Designing a minibinder against a Roadblock/LC7 family protein

How does a small protein cover a greasy patch that is ringed with charge? That was the problem posed by this target, a Roadblock/LC7 family protein from the TACK group. Its site offered methionines and leucines, largely on helices, bordered by acidic and basic side chains. The binder was a 64-residue helical protein that faced the site with its first and third helices. Every structure and outcome here was predicted by computer, and none was measured.

Target sequence: MAILSVNDVQRLDAACVELSNEEKVRHVGGISELGRLVAGGFKKGVTPLLSDDKVRMVYMQMQLDFNMRQELDDILGPIDYITSRRTNQLIISVPIGENLVLITAEPDADDKKIIKKAEEIFDEITISTI

Starting binder: SRDFYRVAYEVFELAKENGRDEEKVEEIIEKAARLMEENGLSPEEKERIADFVDYALDVFRKIQ

This is the structural model for those sequences.
């Protein structure tokens, strides 16, 4: 497990906040390998649909599910993103470095548009940290 | 490693299924220790799993 530096956390946090400004986005957070929120979070003014403890459960579930799916990377290649649309919420997971960026949005949000924006914002962080 | 995440997944499932039952907390901790040994985790990985056990149990004890 890699320990994030203070500068890496600050950069990831700023990127999460920037992406959260996209229309219909409710949450952009960086999740560590064991499901701990390390950057970002809910967009200012958003009331979460789930209790705090259930949100933490979701962080664990999303990270663990993502890691288990990586078992096929040697055959299928690395995961670019996972998108799942539920009746009441759109949920997107994007691997950024050693973290999983968890994005949630209104159920009718345009997931491809949000993902494209995320790639633009987070590509700048990846390049900068080299 | 894949073994590390597989152990973490098993710990998560144990906590999810039994974490509300205070009488089973010690059993979960013992099962996690066995999983760490069976999968050959390093001392560093064992410490990270132990921290995760505490985290997962805290979440599932409180979850409604």

Each round made a few changes to the baseline, the best design up to that point.

Round 1. A8L and Y9Q altered the first helix, where A8 grazed the target's L64 and Y9 lay against its M68. The calculation disfavored the pair. L8 reached the target's L34 and L64, but Q9 left M68, and the binder's R2 lost a hydrogen bond. The added leucine may not have made up for removing a ring from the methionine.

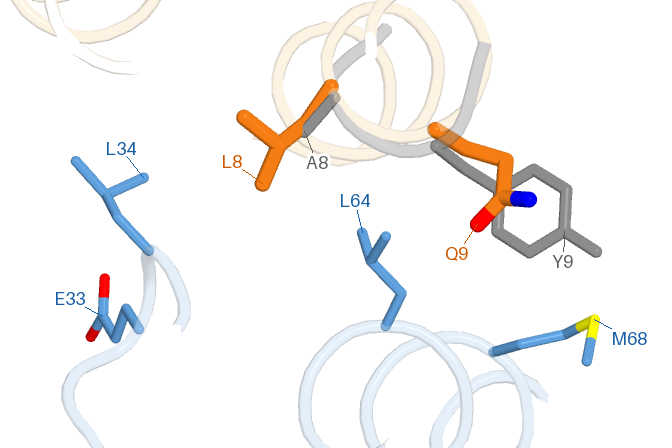
A8L and Y9Q near the target's E33, L34, L64 and M68, with old side chains gray, new ones orange and target residues blue. These views use one predicted model apiece and draw its polar contacts as dashes; some don't hold up in repeat predictions, and the text doesn't count them.

Round 2. F52I, Y55T and V59I changed the third helix. F52 had covered the target's L34 and M60, Y55 its R36 and M60, and V59 its R56, M57 and M60. Predicted affinity fell sharply. I52 kept its partners, but T55 lost R36 and the tyrosine's hydrogen bond to the target's G35 backbone, while I59 lost M60. These β-branched replacements probably fitted the surface less well.

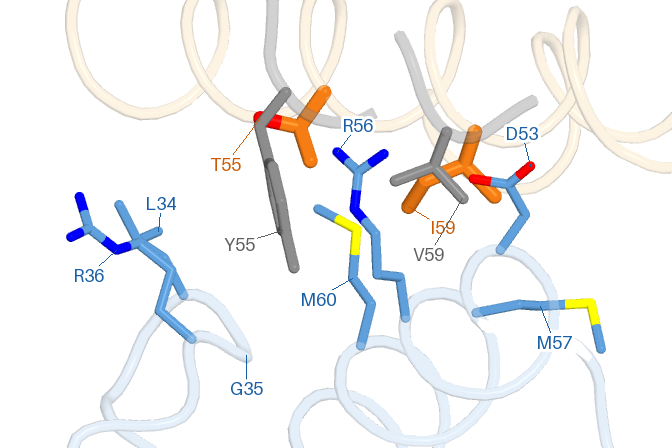
V59I and Y55T with the target's L34, G35, R36, D53, R56, M57 and M60.

Round 3. F12L and Y55E replaced two rings: F12, nestled among the target's M57, M60, Q61 and L64, and Y55, beside its G35, R36 and M60. This was expected to reduce affinity. L12 no longer reached M57, and E55 traded the tyrosine's contacts for a salt bridge to the target's R56. An exposed ion pair was perhaps poor compensation for lost packing.

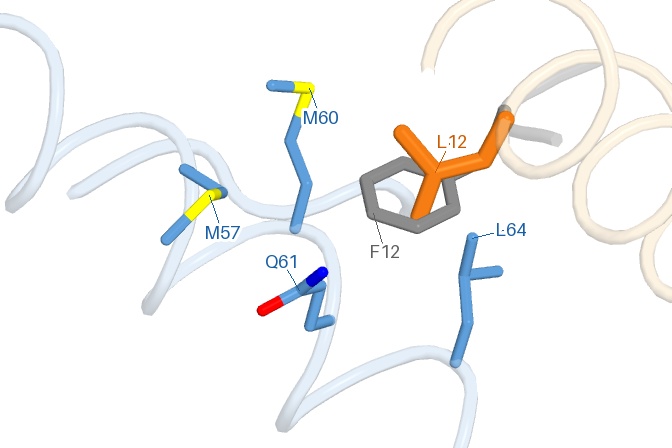
F12L among the target's M57, M60, Q61 and L64.

Round 4. Next came Y5K and E13Q. Y5 had hydrogen-bonded to the target's E33 and rested on its N67, while E13 had no lasting partner. The calculation favored the result, and both changes entered the baseline. K5 kept N67, and the binder's Y9 and F52 now reached the target's L64. Both changes made the binder more positive, which may have suited the site's acidic residues.

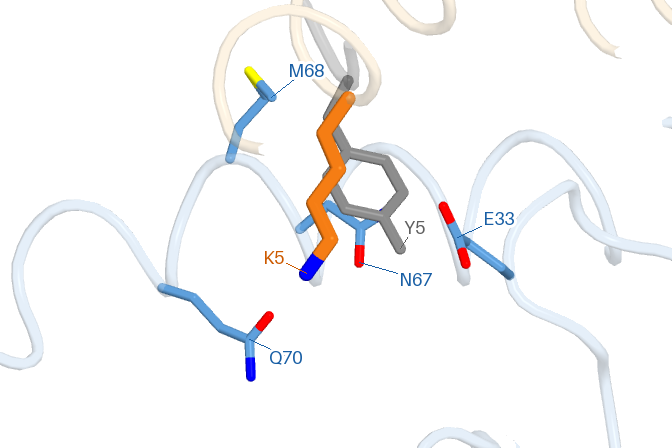
Y5K near the target's E33, N67, M68 and Q70.

Round 5. F4L, R48M and A56E were made together. F4 had leaned on the target's E33 and L34, R48 had brushed the same pair, and A56 had just touched its M60. The variant was strongly disfavored by the calculation. No reliable bound arrangement emerged. A glutamate beside the target's methionine was a plausible liability, although the changes could not be separated.

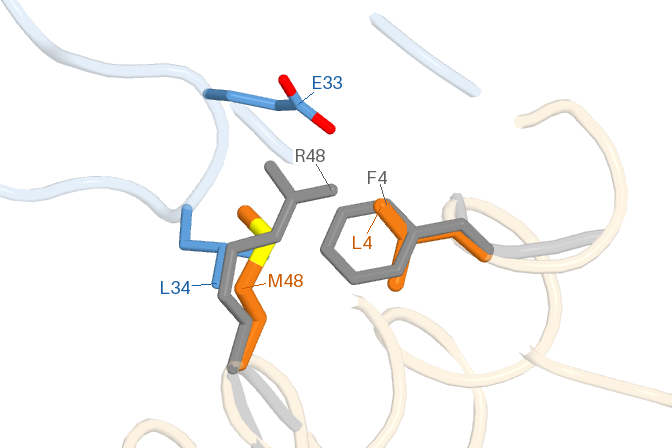
R48M and F4L laid onto the earlier design's pose, beside the target's E33 and L34.

Round 6. F4L, R6K and F12D all fell in the first helix. F4 sat on the target's E33 and L34, R6 skimmed its M68 and E71, and F12 contacted its M60, Q61 and L64. A large reduction in affinity was expected. L4 barely met E33, K6 had no steady partner, and D12 kept only L64. Placing a carboxylate against a nonpolar patch, at the cost of its surrounding water, seemed the likeliest problem.

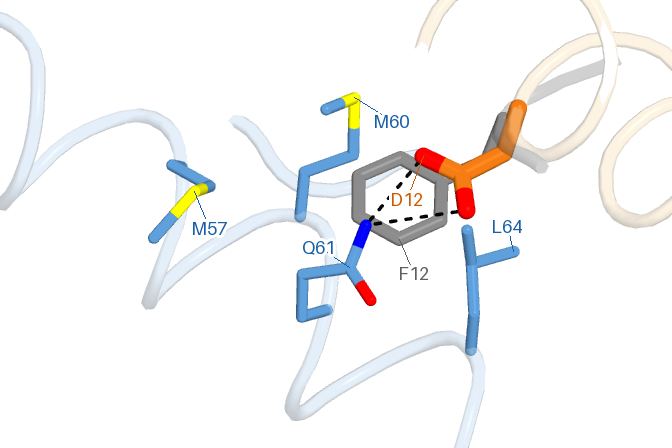
F12D with the target's M57, M60, Q61 and L64.

Round 7. R2M replaced an arginine that grazed the target's D74, and E27K reversed a second-helix charge with no steady target contact. The calculation heavily disfavored this combination. The binder's placement became uncertain, and the sparse contacts of the old residues did not explain why.

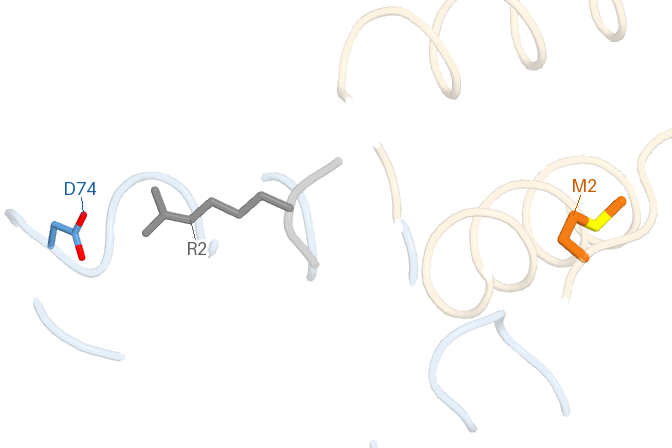
R2M laid onto the earlier design's pose, near the target's D74.

Round 8. F12S and Y55E changed the rings resting on the target's M60, with F12 also touching its Q61 and L64, and Y55 its R36. Affinity was expected to drop steeply. The complex could not be modelled with confidence. Serine offered much less nonpolar surface than the leucine paired with Y55E in round 3, which may explain the larger setback, though the baseline also differed.

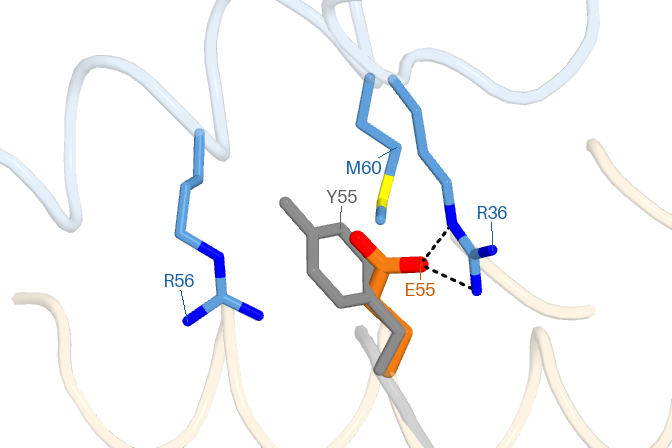
Y55E with the target's R36, R56 and M60.

Round 9. R2M was combined with D3A and F60M. R2 lightly touched the target's D74, D3 had no regular partner, and F60 lay on its M57. These changes were expected to enhance affinity, and all were carried forward. M2 settled against the target's E71, while the binder's new M60 only brushed the target's M57, which F12 regained. That reseating may have helped. R2M was evidently tolerable here, casting suspicion on E27K in round 7.

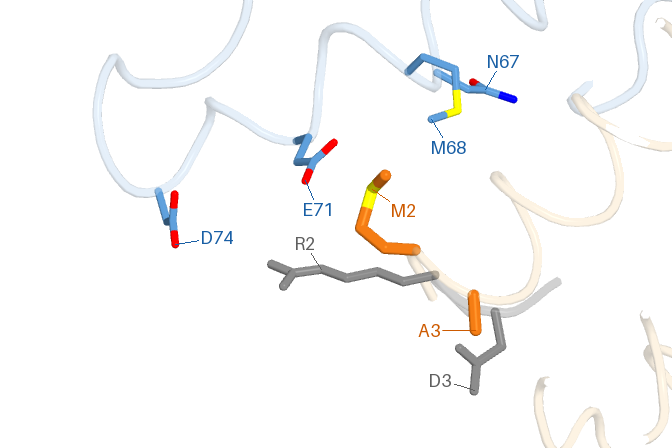
R2M and D3A near the target's N67, M68, E71 and D74.

Round 10. F4L came with N18D and R61Q. Of the old residues, only F4 steadily touched the target, at E33 and L34. The calculation favored this set, which became the baseline. L4 made little contact, but the binder's K5, R48 and A56 gained packing on the target's E33, L34 and M60, respectively. A smaller residue may have let its neighbors settle, although the other changes could have contributed. F4L alone therefore seemed unlikely to explain rounds 5 and 6.

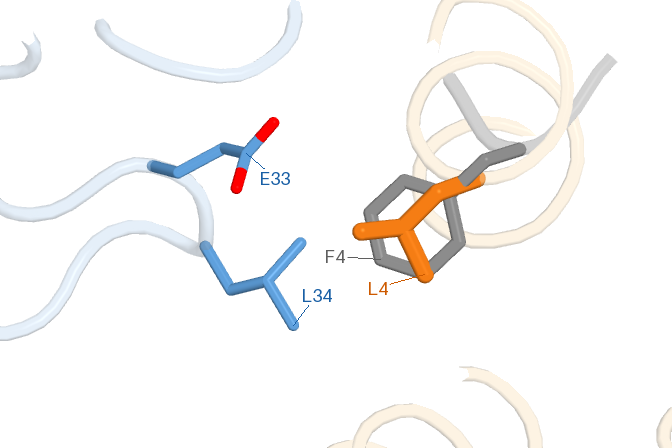
F4L beside the target's E33 and L34.

Round 11. F52I, A56V and V59I returned to the third helix. All the old residues touched the target's M60, with F52 also spanning its L34 and L64, and V59 its R56 and M57. The calculation disfavored them by a wide margin. I52 barely reached M60, V56 shifted to M57, and I59 exchanged M60 for the target's D53. Every replacement was hydrophobic, so shape probably mattered as much as greasiness.

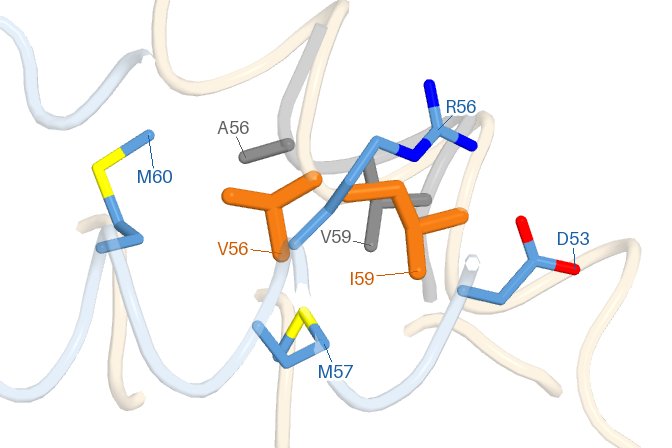
V59I and A56V with the target's D53, R56, M57 and M60.

Round 12. The changes were A8G, V59H and Q64D. A8 skimmed the target's L34 and L64, V59 sat against its R56, M57 and M60, and Q64 grazed its K54. Much weaker binding was predicted. H59 hydrogen-bonded to the target's D53 but left both methionines, and D64 found no partner. Lost nonpolar packing was a likely cost, and glycine may also have loosened the first helix.

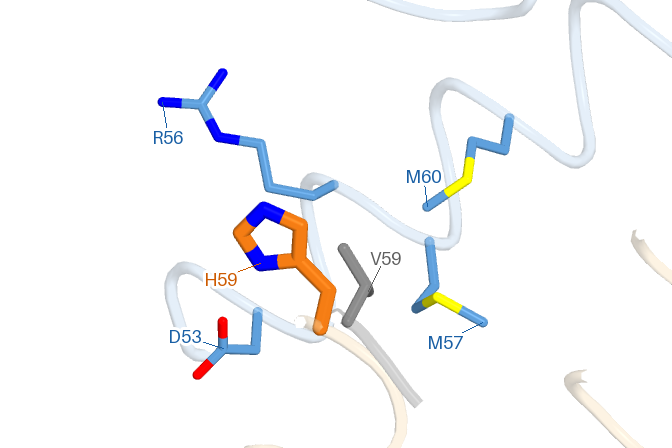
V59H with the target's D53, R56, M57 and M60.

Round 13. M2R and M60F restored starting residues, alongside E17A. M2 had rested on the target's M68 and E71, the binder's M60 on the target's M57, and E17 on no target residue consistently. Expected affinity was essentially unchanged, so the baseline stayed. R2 only brushed the target's Q70 and E71, while F60 kept M57. Neither methionine appeared essential, unless opposing effects had canceled.

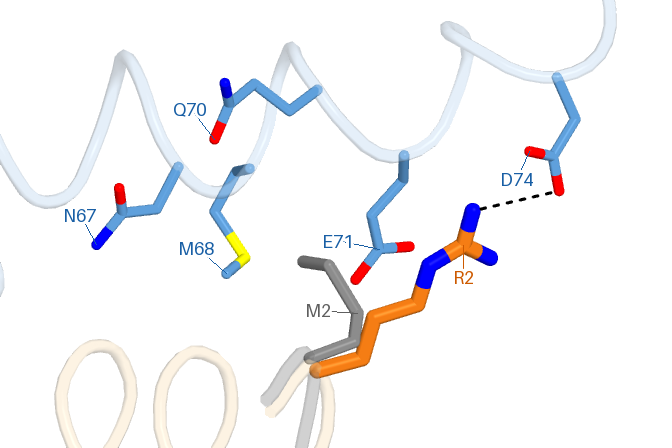
M2R near the target's N67, M68, Q70, E71 and D74.

Round 14. R48E, K62F and I63V altered the third helix and the tail beyond it. R48 formed a salt bridge with the target's E33 and touched its L34, K62 lay on its D53, and I63 covered its D53, K54 and M57. This variant was strongly disfavored in the calculation. F62 and V63 kept the same partners, but E48 put a negative charge near E33. Turning attraction into repulsion was the most evident candidate cause.

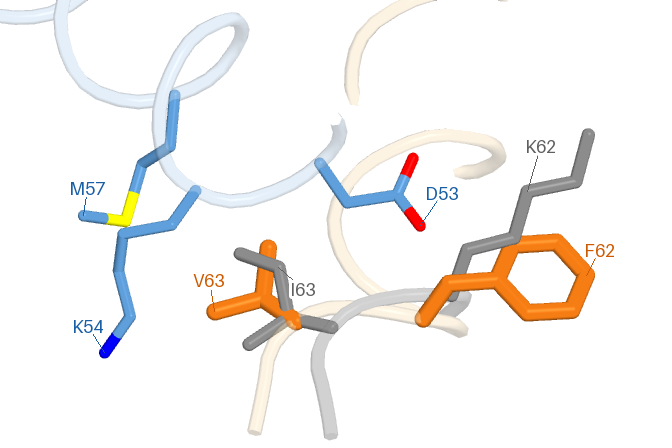
I63V and K62F with the target's D53, K54 and M57.

Round 15. K5Q, A8E and E44P were tried together. K5 now lay along the target's E33 and N67 and hydrogen-bonded to its Q70. A8 grazed the target's L34 and L64, and E44 its M1. The expected loss of affinity was large. No dependable complex was obtained. A charge beside leucines, a missing lysine or a proline in the third helix could each have contributed.

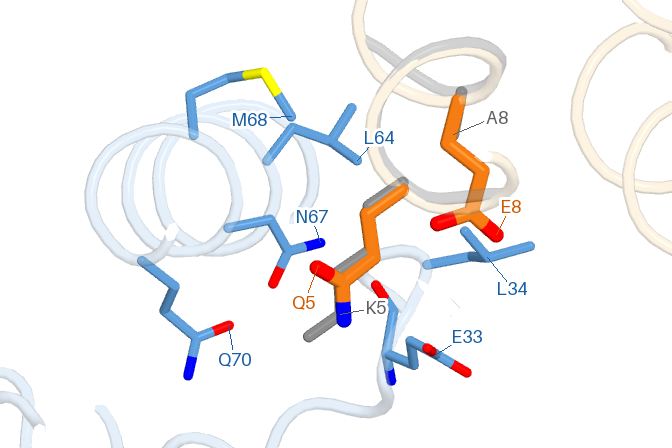
K5Q and A8E laid onto the earlier design's pose, with the target's E33, L34, L64, N67, M68 and Q70.

Round 16. R6K, F12P and E44R followed. R6 touched the target's M68 and formed a salt bridge with its E71, F12 covered its M57, M60, Q61 and L64, and E44 barely met its M1. The calculation came down heavily against them. The binding mode was left unresolved. Proline removed the ring and probably disturbed the first helix too.

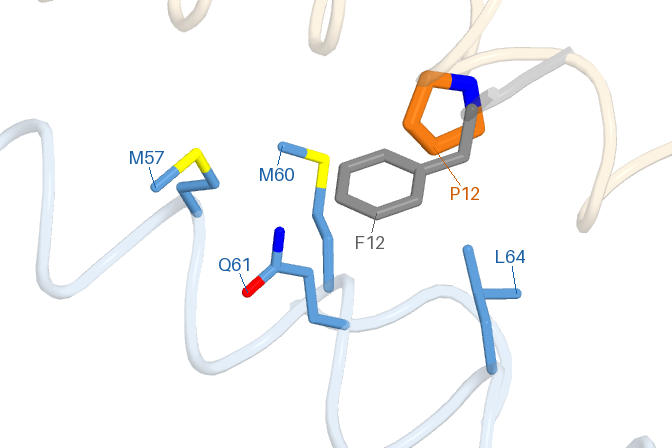
F12P with the target's M57, M60, Q61 and L64.

Round 17. K5E, E44I and F52V changed the lysine by the target's E33, N67 and Q70, the glutamate near its M1, and the ring across its L34, M60 and L64. Affinity was expected to be greatly reduced. No trustworthy arrangement was found. E5 may have repelled the target's E33, and valine was probably too short to replace the ring.

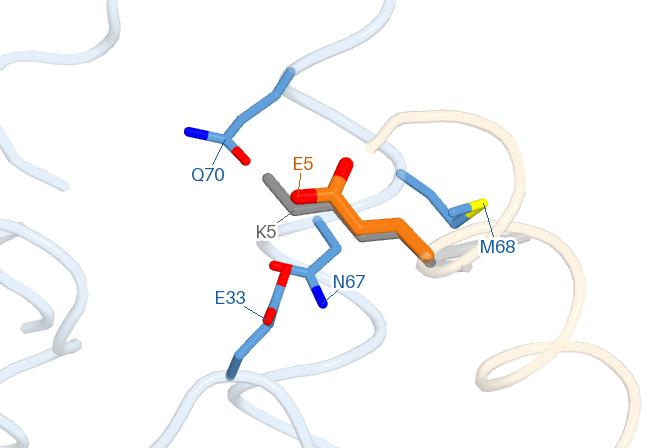
K5E laid onto the earlier design's pose, near the target's E33, N67, M68 and Q70.

The best design was the baseline from round 10, carrying R2M, D3A, F4L, Y5K, E13Q, N18D, F60M and R61Q. It was strongly favored over the start by the calculation, with a confidently modelled interface.

Final binder: SMALKRVAYEVFQLAKEDGRDEEKVEEIIEKAARLMEENGLSPEEKERIADFVDYALDVMQKIQ

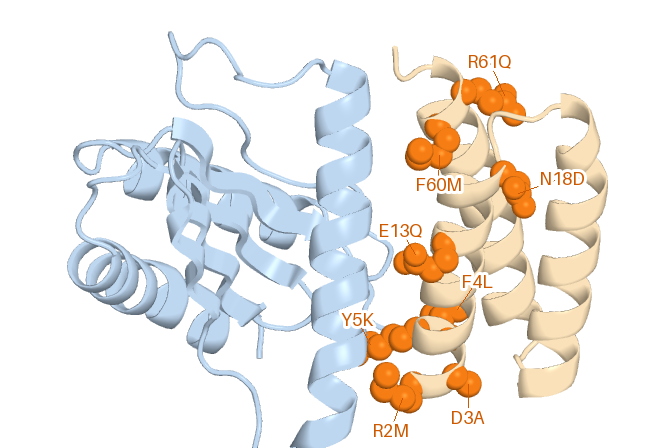
The final complex, with the target pale blue, the binder pale orange and side chains that differ from the start as orange spheres.

What did this target want? Because changes always came in groups, the preferences for single positions remained inferences. The predictions favored covering the target's L34, M57, M60, L64 and M68 with the binder's aromatic Y9, F12, F52 and Y55. They favored compact nonpolar residues in between, namely A8, A56 and V59, with I63 covering the far end of the patch.

At the rim, the predictions favored long, positive binder side chains: K5 and R48 near the target's E33, and R6 beside its E71. Binder positions 2, 4 and 60 were more accommodating. The predictions argued against shrinking the central rings, enlarging their small neighbors, placing acids against the nonpolar patch or the target's E33, and putting proline in the binding helices.